# Side-chain changes in a minibinder against a DNA starvation/stationary phase protection protein

A phenylalanine with aspartates close by stands out on the otherwise largely acidic, helical site considered here. It belongs to the target, a DNA starvation/stationary phase protection protein from the Terrabacteria group. The binder is a 64-residue minibinder that faces the site with two helices.

Target sequence: MKQTELMNKYVADLAVLNVKFHNLHWNVVGENFETVHVYIEKLYDDLFLKFDEVAERIKMLGEFPKASLASYLELTTIEELDNKDYAIEETFKILQVELKTLKQMAHDIRLLADDNDDFVTVALMEDHIGAYDKEIWFIKQTLK

Starting binder sequence: SEKERKRRIARAMNKKFLPIAKKYHDKVKAVFRAGGGDAAEQIKALYREKGRELAALKEEYDRQ

Predicted structure:
Amino acid sequence: MKQTELMNKYVADLAVLNVKFHNLHWNVVGENFETVHVYIEKLYDDLFLKFDEVAERIKMLGEFPKASLASYLELTTIEELDNKDYAIEETFKILQVELKTLKQMAHDIRLLADDNDDFVTVALMEDHIGAYDKEIWFIKQTLK
Amino acid sequence: SEKERKRRIARAMNKKFLPIAKKYHDKVKAVFRAGGGDAAEQIKALYREKGRELAALKEEYDRQ
């Protein structure tokens, strides 16, 4: 896959996960609800910032980022959630899986960008990977 | 090597880029929270200012 095609898939994944994490933010139930509710808000706010960063980088590379919900749904492999309650432990497991998916996406883009001598995209992806690692570790510690 | 030099320069640029992106993200969010009747114009002005800062950063990077 061409670098900017993969970057557009990442934009799509980030957009769809914003909605998916809002579903969890609204529908998480159980002990520690308030703490988890606030944590998920932090996560989808952070994802929205990354969504903008990647889209702007595509623009800086001389291309138009995908900018429609229809295109995001066509590109993404992220599966949406049903509209129902989600227990605390189940919620954290879903969050962790998706953060690992995002980390893998950033890693794959980093490899293509490095092959293309696009070192600015490499640096941006390294920052994203580090951020995802921190959250994955946080959730791992929480689930123990 | 020349690639390692370029990687170091790119990382330095990224360290300047990310705070700019965060700054304007937070300012736009604050405009939405305030809910003023001129929010759309405030947001347009913020994006223009962001564009100028990013353009200046790109020029600095290109000189290296």

All structures and binding outcomes here come from a structure prediction model, and none has been measured experimentally. Each mutant is made from the best design so far and compared with it.

## K50R

K50, on binder helix 2, forms salt bridges with target D52 and E56. What happens when arginine supplies the positive charge?

Result: Predicted affinity decreases. The mutant cannot be placed reliably on the target, so the cause is unclear, although charge alone seems insufficient here.

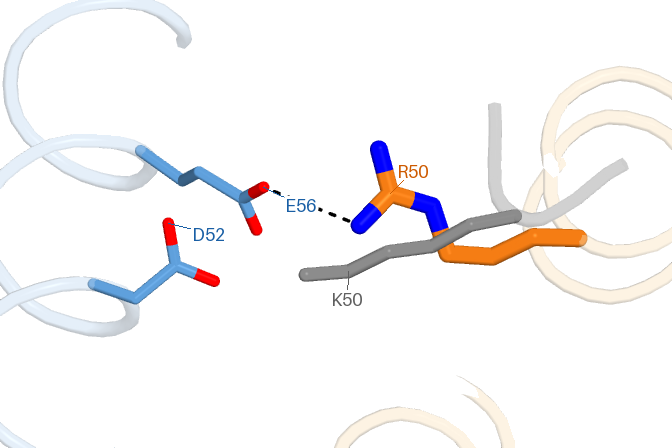
K50R beside target D52 and E56, with the old side chain in gray, the new one in orange and target residues in blue. These views use one predicted model apiece and draw its polar contacts as dashes; the discussion ignores those that don't recur across predictions.

## K3V and R7F

On binder helix 1, K3 and R7 both rest on the target's phenylalanine, F119, while pairing with target D117 and D114, respectively. How do two hydrophobic replacements fare?

Result: Predicted affinity decreases sharply, and no dependable binding arrangement emerges. Lysine and arginine can lay their carbon chains against a ring while their tips reach an acid. Valine and phenylalanine cannot form those salt bridges, which may explain the loss.

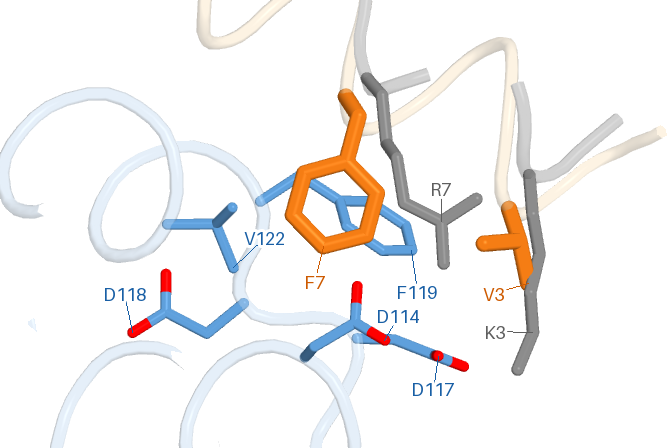
R7F and K3V, laid onto the earlier design's pose, near target D114, D117 and F119.

## K3V

What if binder K3, which touches target D117 and F119, becomes valine while R7 stays?

Result: Predicted affinity decreases, though less than with both changes. V3 only grazes F119, and the D117 salt bridge is gone, a likely cause. Farther away, binder F17 and L54 gain contact with target M60, while binder H25 loses its hydrogen bond to target D45.

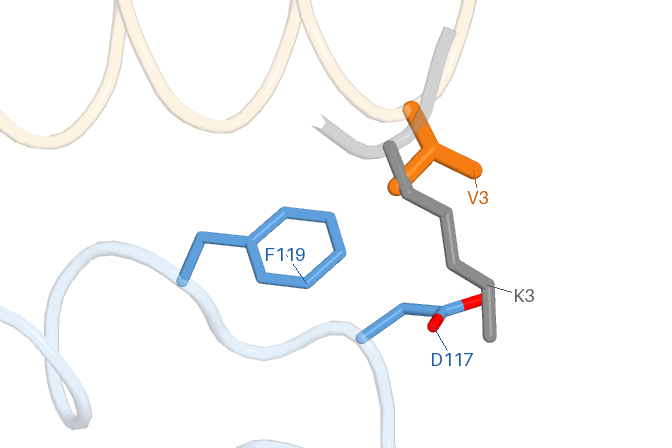
K3V with target D117 and F119.

## N14D and F17L

Midway along helix 1, binder N14 lies against target A123 and hydrogen-bonds to its backbone, while binder F17 rests on target E53. What follows from placing aspartate and leucine there?

Result: There is a large decrease in predicted affinity, and the binder's placement is uncertain. Aspartate lacks asparagine's hydrogen-bond donor and brings negative charge to an acidic surface, while leucine has less reach than phenylalanine. Either could be responsible.

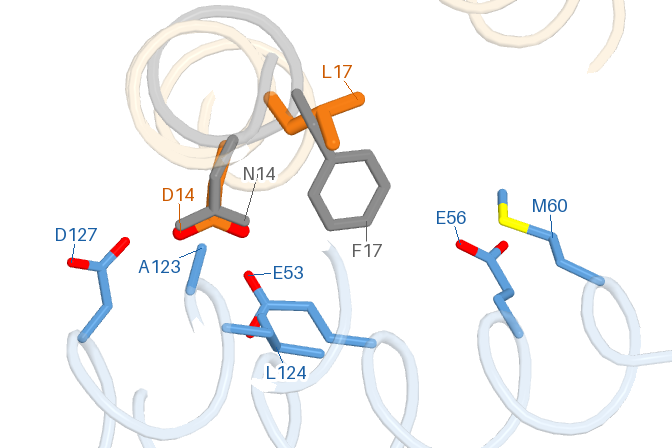
N14D and F17L among target E53, E56, M60, A123, L124 and D127.

## K3H and L54R

Binder K3 pairs with target D117 and leans on F119, while L54 on helix 2 just brushes target E56 and M60. How does the design respond to histidine and arginine at these positions?

Result: Predicted affinity decreases greatly, with no trustworthy model of the complex. Histidine is short and mostly neutral, so it probably gives up the salt bridge. The share due to R54 cannot be separated out.

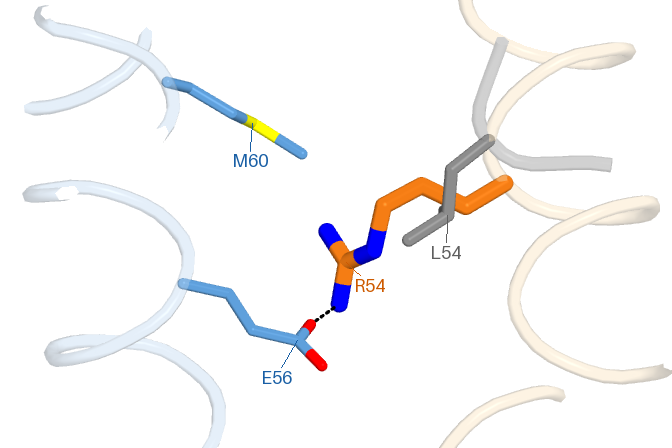
L54R beside target E56 and M60.

## L18W

Binder L18, on helix 1, sits against target D127. What does the much larger tryptophan do there?

Result: The change brings a steep decrease in predicted affinity. The bound arrangement is too uncertain to supply contacts, but the rigid double ring may be too bulky for the space.

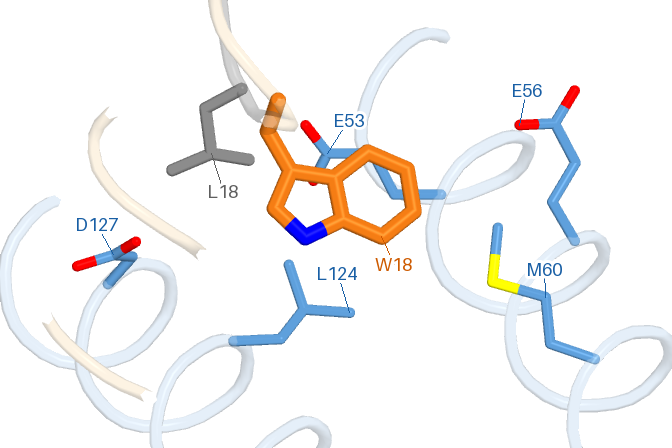
L18W with target E53, E56, M60, L124 and D127.

## A21M

Binder A21, also on helix 1, makes only glancing contact with target L49 and E53. What is the effect of lengthening it to methionine?

Result: Predicted affinity increases greatly, and this mutant becomes the best design so far. M21 lies against target D52, E53 and E56. Binder F17 also gains contact with target E56 and M60, and binder K29 settles against target D45. Methionine probably fills a gap left by alanine, since even acidic side chains have carbon stems that a flexible, uncharged group can cover.

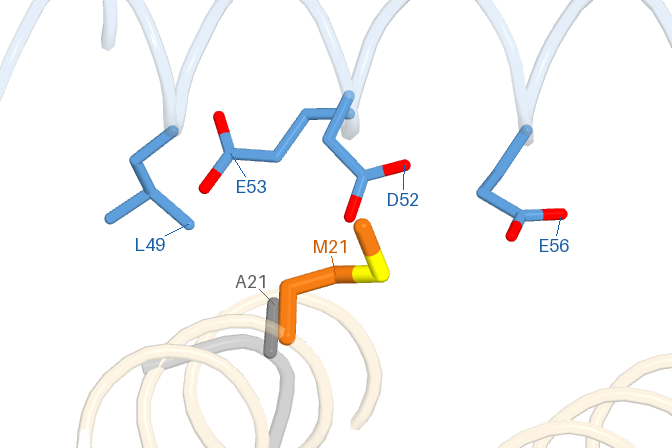
A21M among target L49, D52, E53 and E56.

## L18M and R52A

With M21 in place, binder L18 touches target E53 and D127. Binder R52, on helix 2, has no lasting contact with the target. What comes of changing them to methionine and alanine?

Result: Predicted affinity is about the same, and neither change is kept. M18 trades E53 for target L124 and retains D127, while A52 stays off the interface. Binder K22 and H25 gain contacts with target L49 and F48, respectively, without evident benefit.

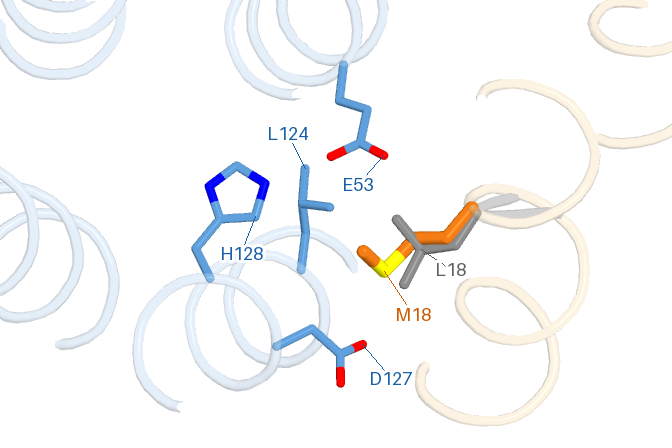
L18M near target E53, L124, D127 and H128.

## M21E

Binder M21 covers target D52, E53 and E56. How does glutamate, similar in length but charged, compare?

Result: Predicted affinity decreases sharply. E21 still touches E53, but its negative charge sits close to D52 and E56, making repulsion the likely cause. Binder F17 also loses contact with target E53, E56 and L124.

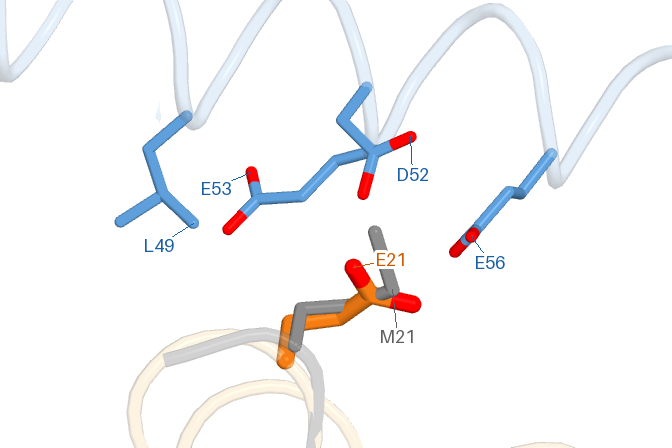
M21E with target L49, D52, E53 and E56.

## K3I and F17I

In the best design so far, binder K3 pairs with target D117, and binder F17 spans target E53, E56, M60 and L124. What if both become isoleucine?

Result: A large decrease in predicted affinity follows. I3 scarcely reaches target F119, and I17 holds no steady contact. The binder also loses the packing of M13 on target V120 and of K29 on D45, along with N14's hydrogen bond to A123. Both changes plausibly contribute to loosening helix 1.

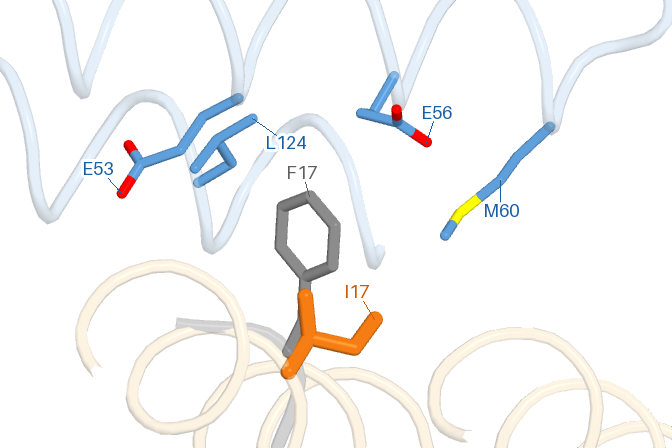
F17I with target E53, E56, M60 and L124.

## L18M

Binder L18 rests on target E53 and D127. What does methionine do here as the only change?

Result: Predicted affinity is essentially unchanged, so leucine stays. M18 touches target L124 and D127, and binder K22 picks up target L49. The flexible side chain appears to exchange one contact for another of similar worth.

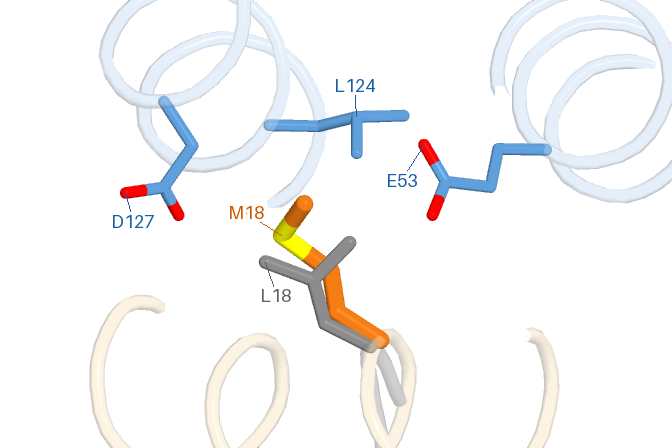
L18M beside target E53, L124 and D127.

## L18M and E49Q

Binder L18, against target E53 and D127, again becomes methionine. Binder E49, on helix 2 and without a steady target partner, becomes glutamine. Does removing this negative charge matter?

Result: Predicted affinity holds about level, and the mutant is set aside. M18 meets target L124 and D127, while Q49 stays out of contact. This charge is probably too far from the acidic site to count for much.

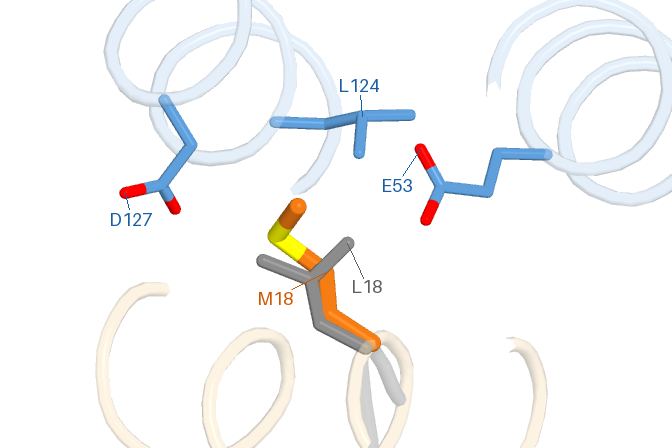
L18M in the double mutant, with target E53, L124 and D127.

## K58R

Binder K58, on helix 2, lies against target M60. How does arginine perform in its place?

Result: Predicted affinity decreases. R58 still lies against M60, so the contacts do not explain the difference.

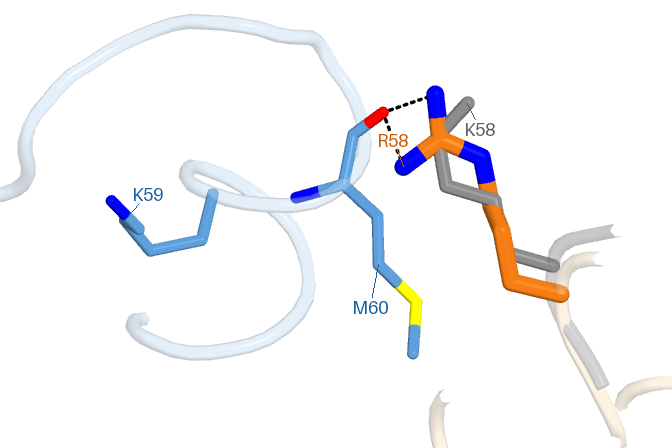
K58R next to target K59 and M60.

## L18M and P19A

Binder L18 touches target E53 and D127, while its helix 1 neighbor P19 has no stable target contact. What happens when they become methionine and alanine?

Result: Predicted affinity increases, and both changes join M21 in the best design so far. M18 now reaches target E53, L124 and D127 together, while A19 remains off the interface. Because L18M alone is neutral, the gain points to P19A, by itself or in concert with M18. Proline interrupts a helix's backbone hydrogen bonds, so alanine may let this stretch sit more favorably.

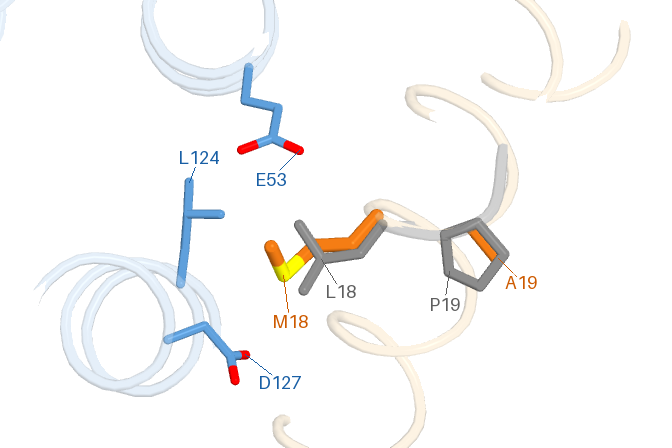
L18M and P19A with target E53, L124 and D127.

## F17H

The ring of binder F17 contacts target E53, E56, M60 and L124. What is the effect of histidine's smaller, polar ring?

Result: Predicted affinity decreases steeply. H17 only skims E56 and M60. Binder H25 loses its hydrogen bond to target D45, and binder K29 and L54 lose their packing on D45 and E56, respectively. A salt bridge gained between binder R11 and target E126 does not compensate. This single change suggests that position 17 needs a large nonpolar ring, consistent with the leucine and isoleucine mutants.

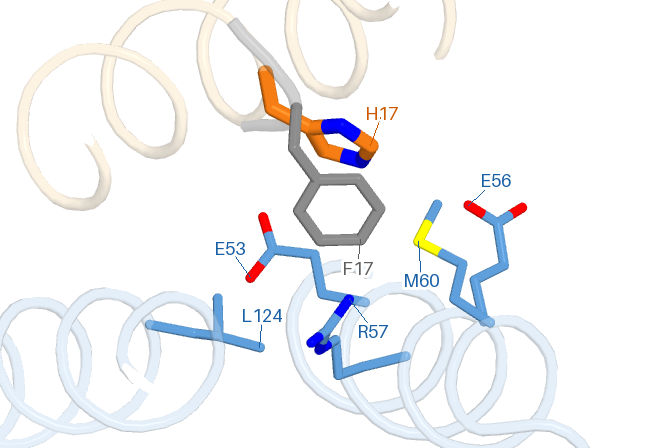
F17H among target E53, E56, R57, M60 and L124.

## F32Q

Binder F32, late in helix 1, has no persistent contact with the target. What follows when it becomes polar glutamine?

Result: Predicted affinity hardly moves, and F32 is retained. Q32 finds no target partner either, which probably explains the indifference.

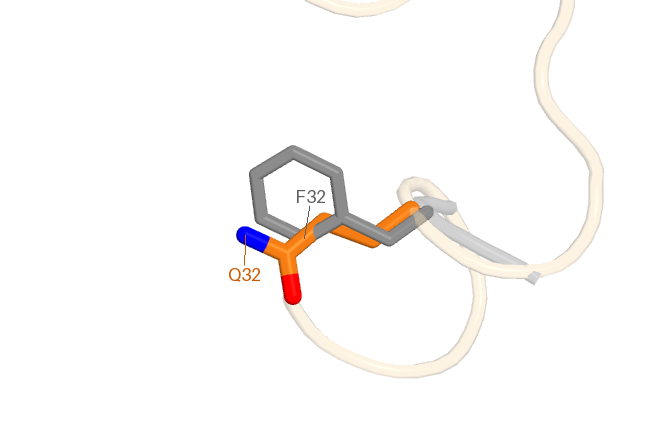
F32Q, with no target residue near enough to be drawn.

## I9L

Binder I9, early in helix 1, does not steadily touch the target. Does its isomer leucine, generally a better helix former, make a difference?

Result: Predicted affinity stays much the same, and the change is not carried forward. L9 remains off the interface, although binder K22 gains contact with target L49. Either isomer seems to serve.

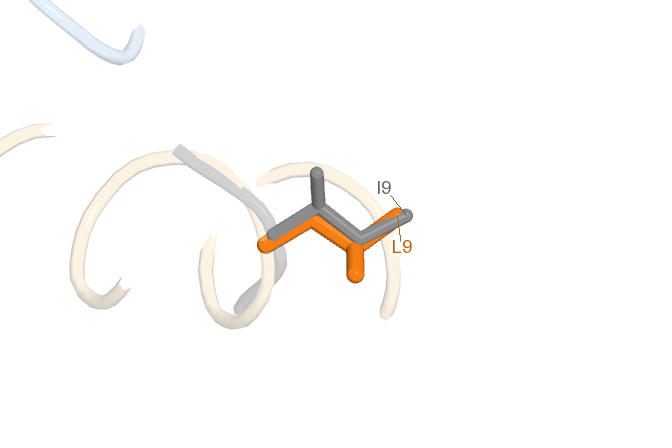
I9L, with no target residue close enough to show.

## M21K and L54I

Binder M21 lies on target D52, E53 and E56, and binder L54 on target E56 and M60. How does the design fare with lysine facing those acids and isoleucine at position 54?

Result: Predicted affinity decreases greatly, and the binder has no reliably modelled position. Lysine might seem a natural partner for the acids, but position 21 may depend on uncharged packing. Isoleucine's branching near the backbone could also disturb helix 2, so the blame cannot be assigned.

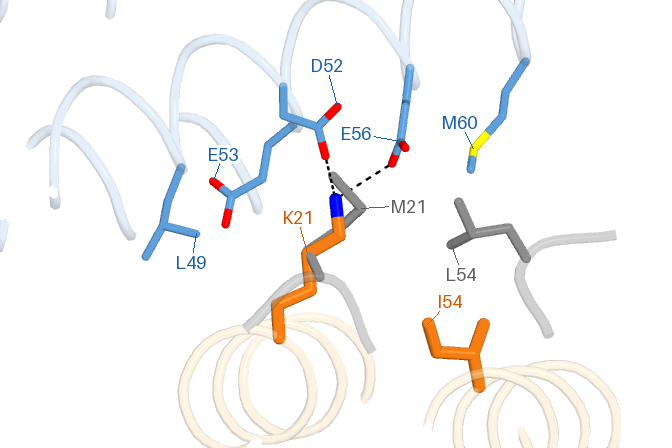
M21K and L54I with target L49, D52, E53, E56 and M60.

## M13E and N14L

Binder M13 rests on target V120. Binder N14 touches target A123 and L124 and hydrogen-bonds to D127 and the A123 backbone. What do glutamate at 13 and leucine at 14 do?

Result: The pair causes a large decrease in predicted affinity. E13 still meets V120, and L14 meets A123 and L124, but the hydrogen bonds vanish. Binder K3, M18 and L54 lose target D117, L124 and M60, respectively, and binder R7 comes near the like charge of target R110. The missing hydrogen bonds, a new charge against nonpolar V120, or both may be responsible.

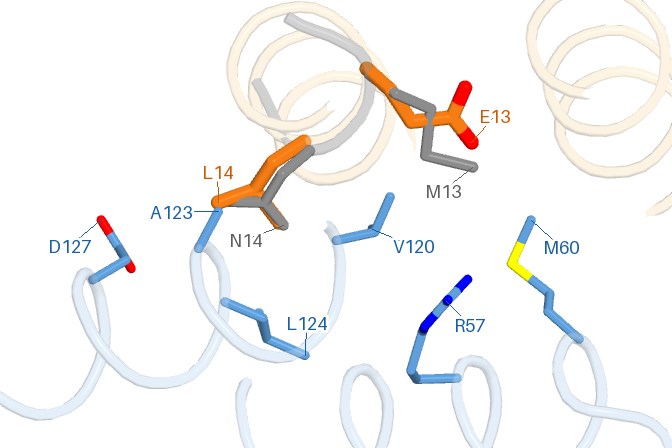
N14L and M13E near target V120, A123, L124 and D127.

## The final design

The best design overall carries L18M, P19A and A21M. Its predicted affinity is far higher than that of the starting design, and its interface is modelled with confidence.

Final binder sequence: SEKERKRRIARAMNKKFMAIMKKYHDKVKAVFRAGGGDAAEQIKALYREKGRELAALKEEYDRQ

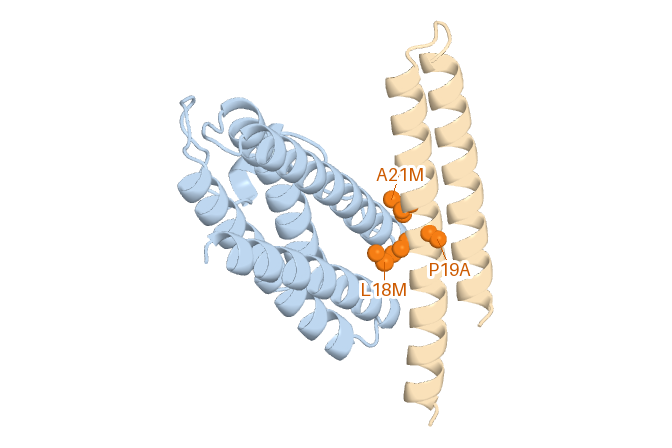
The whole final complex, with the target in pale blue, the binder in pale orange and the side chains changed by L18M, P19A and A21M as orange spheres.

## What this target wants from a binder

Although the site is acidic, the predictions favor uncharged packing at the center of binder helix 1. Methionine at position 21 covers target D52, E53 and E56, and phenylalanine at 17 reaches from E53 and E56 to M60 and L124. Position 18 accepts leucine or methionine, with the best outcome when methionine is accompanied by alanine in place of proline at 19.

Around this center, the favored design keeps polar partners. Binder K3 and R7 pair with target D117 and D114 while lying against F119, and binder N14 hydrogen-bonds to target A123 and D127. Binder H25 and K29 engage target D45, though neither is tested by a change. On helix 2, lysine is preferred to arginine at both 50 and 58, beside target D52 and M60, respectively.

The predictions argue against negative charge at binder position 21, histidine at 17, tryptophan at 18 and valine at 3. Lysine at 21, smaller aliphatic residues at 17 and the replacements tried at 7, 13, 14 and 54 are also suspect, although each appears only alongside another change. The changes at binder positions 9, 32, 49 and 52, all off the interface, leave predicted affinity about where it is.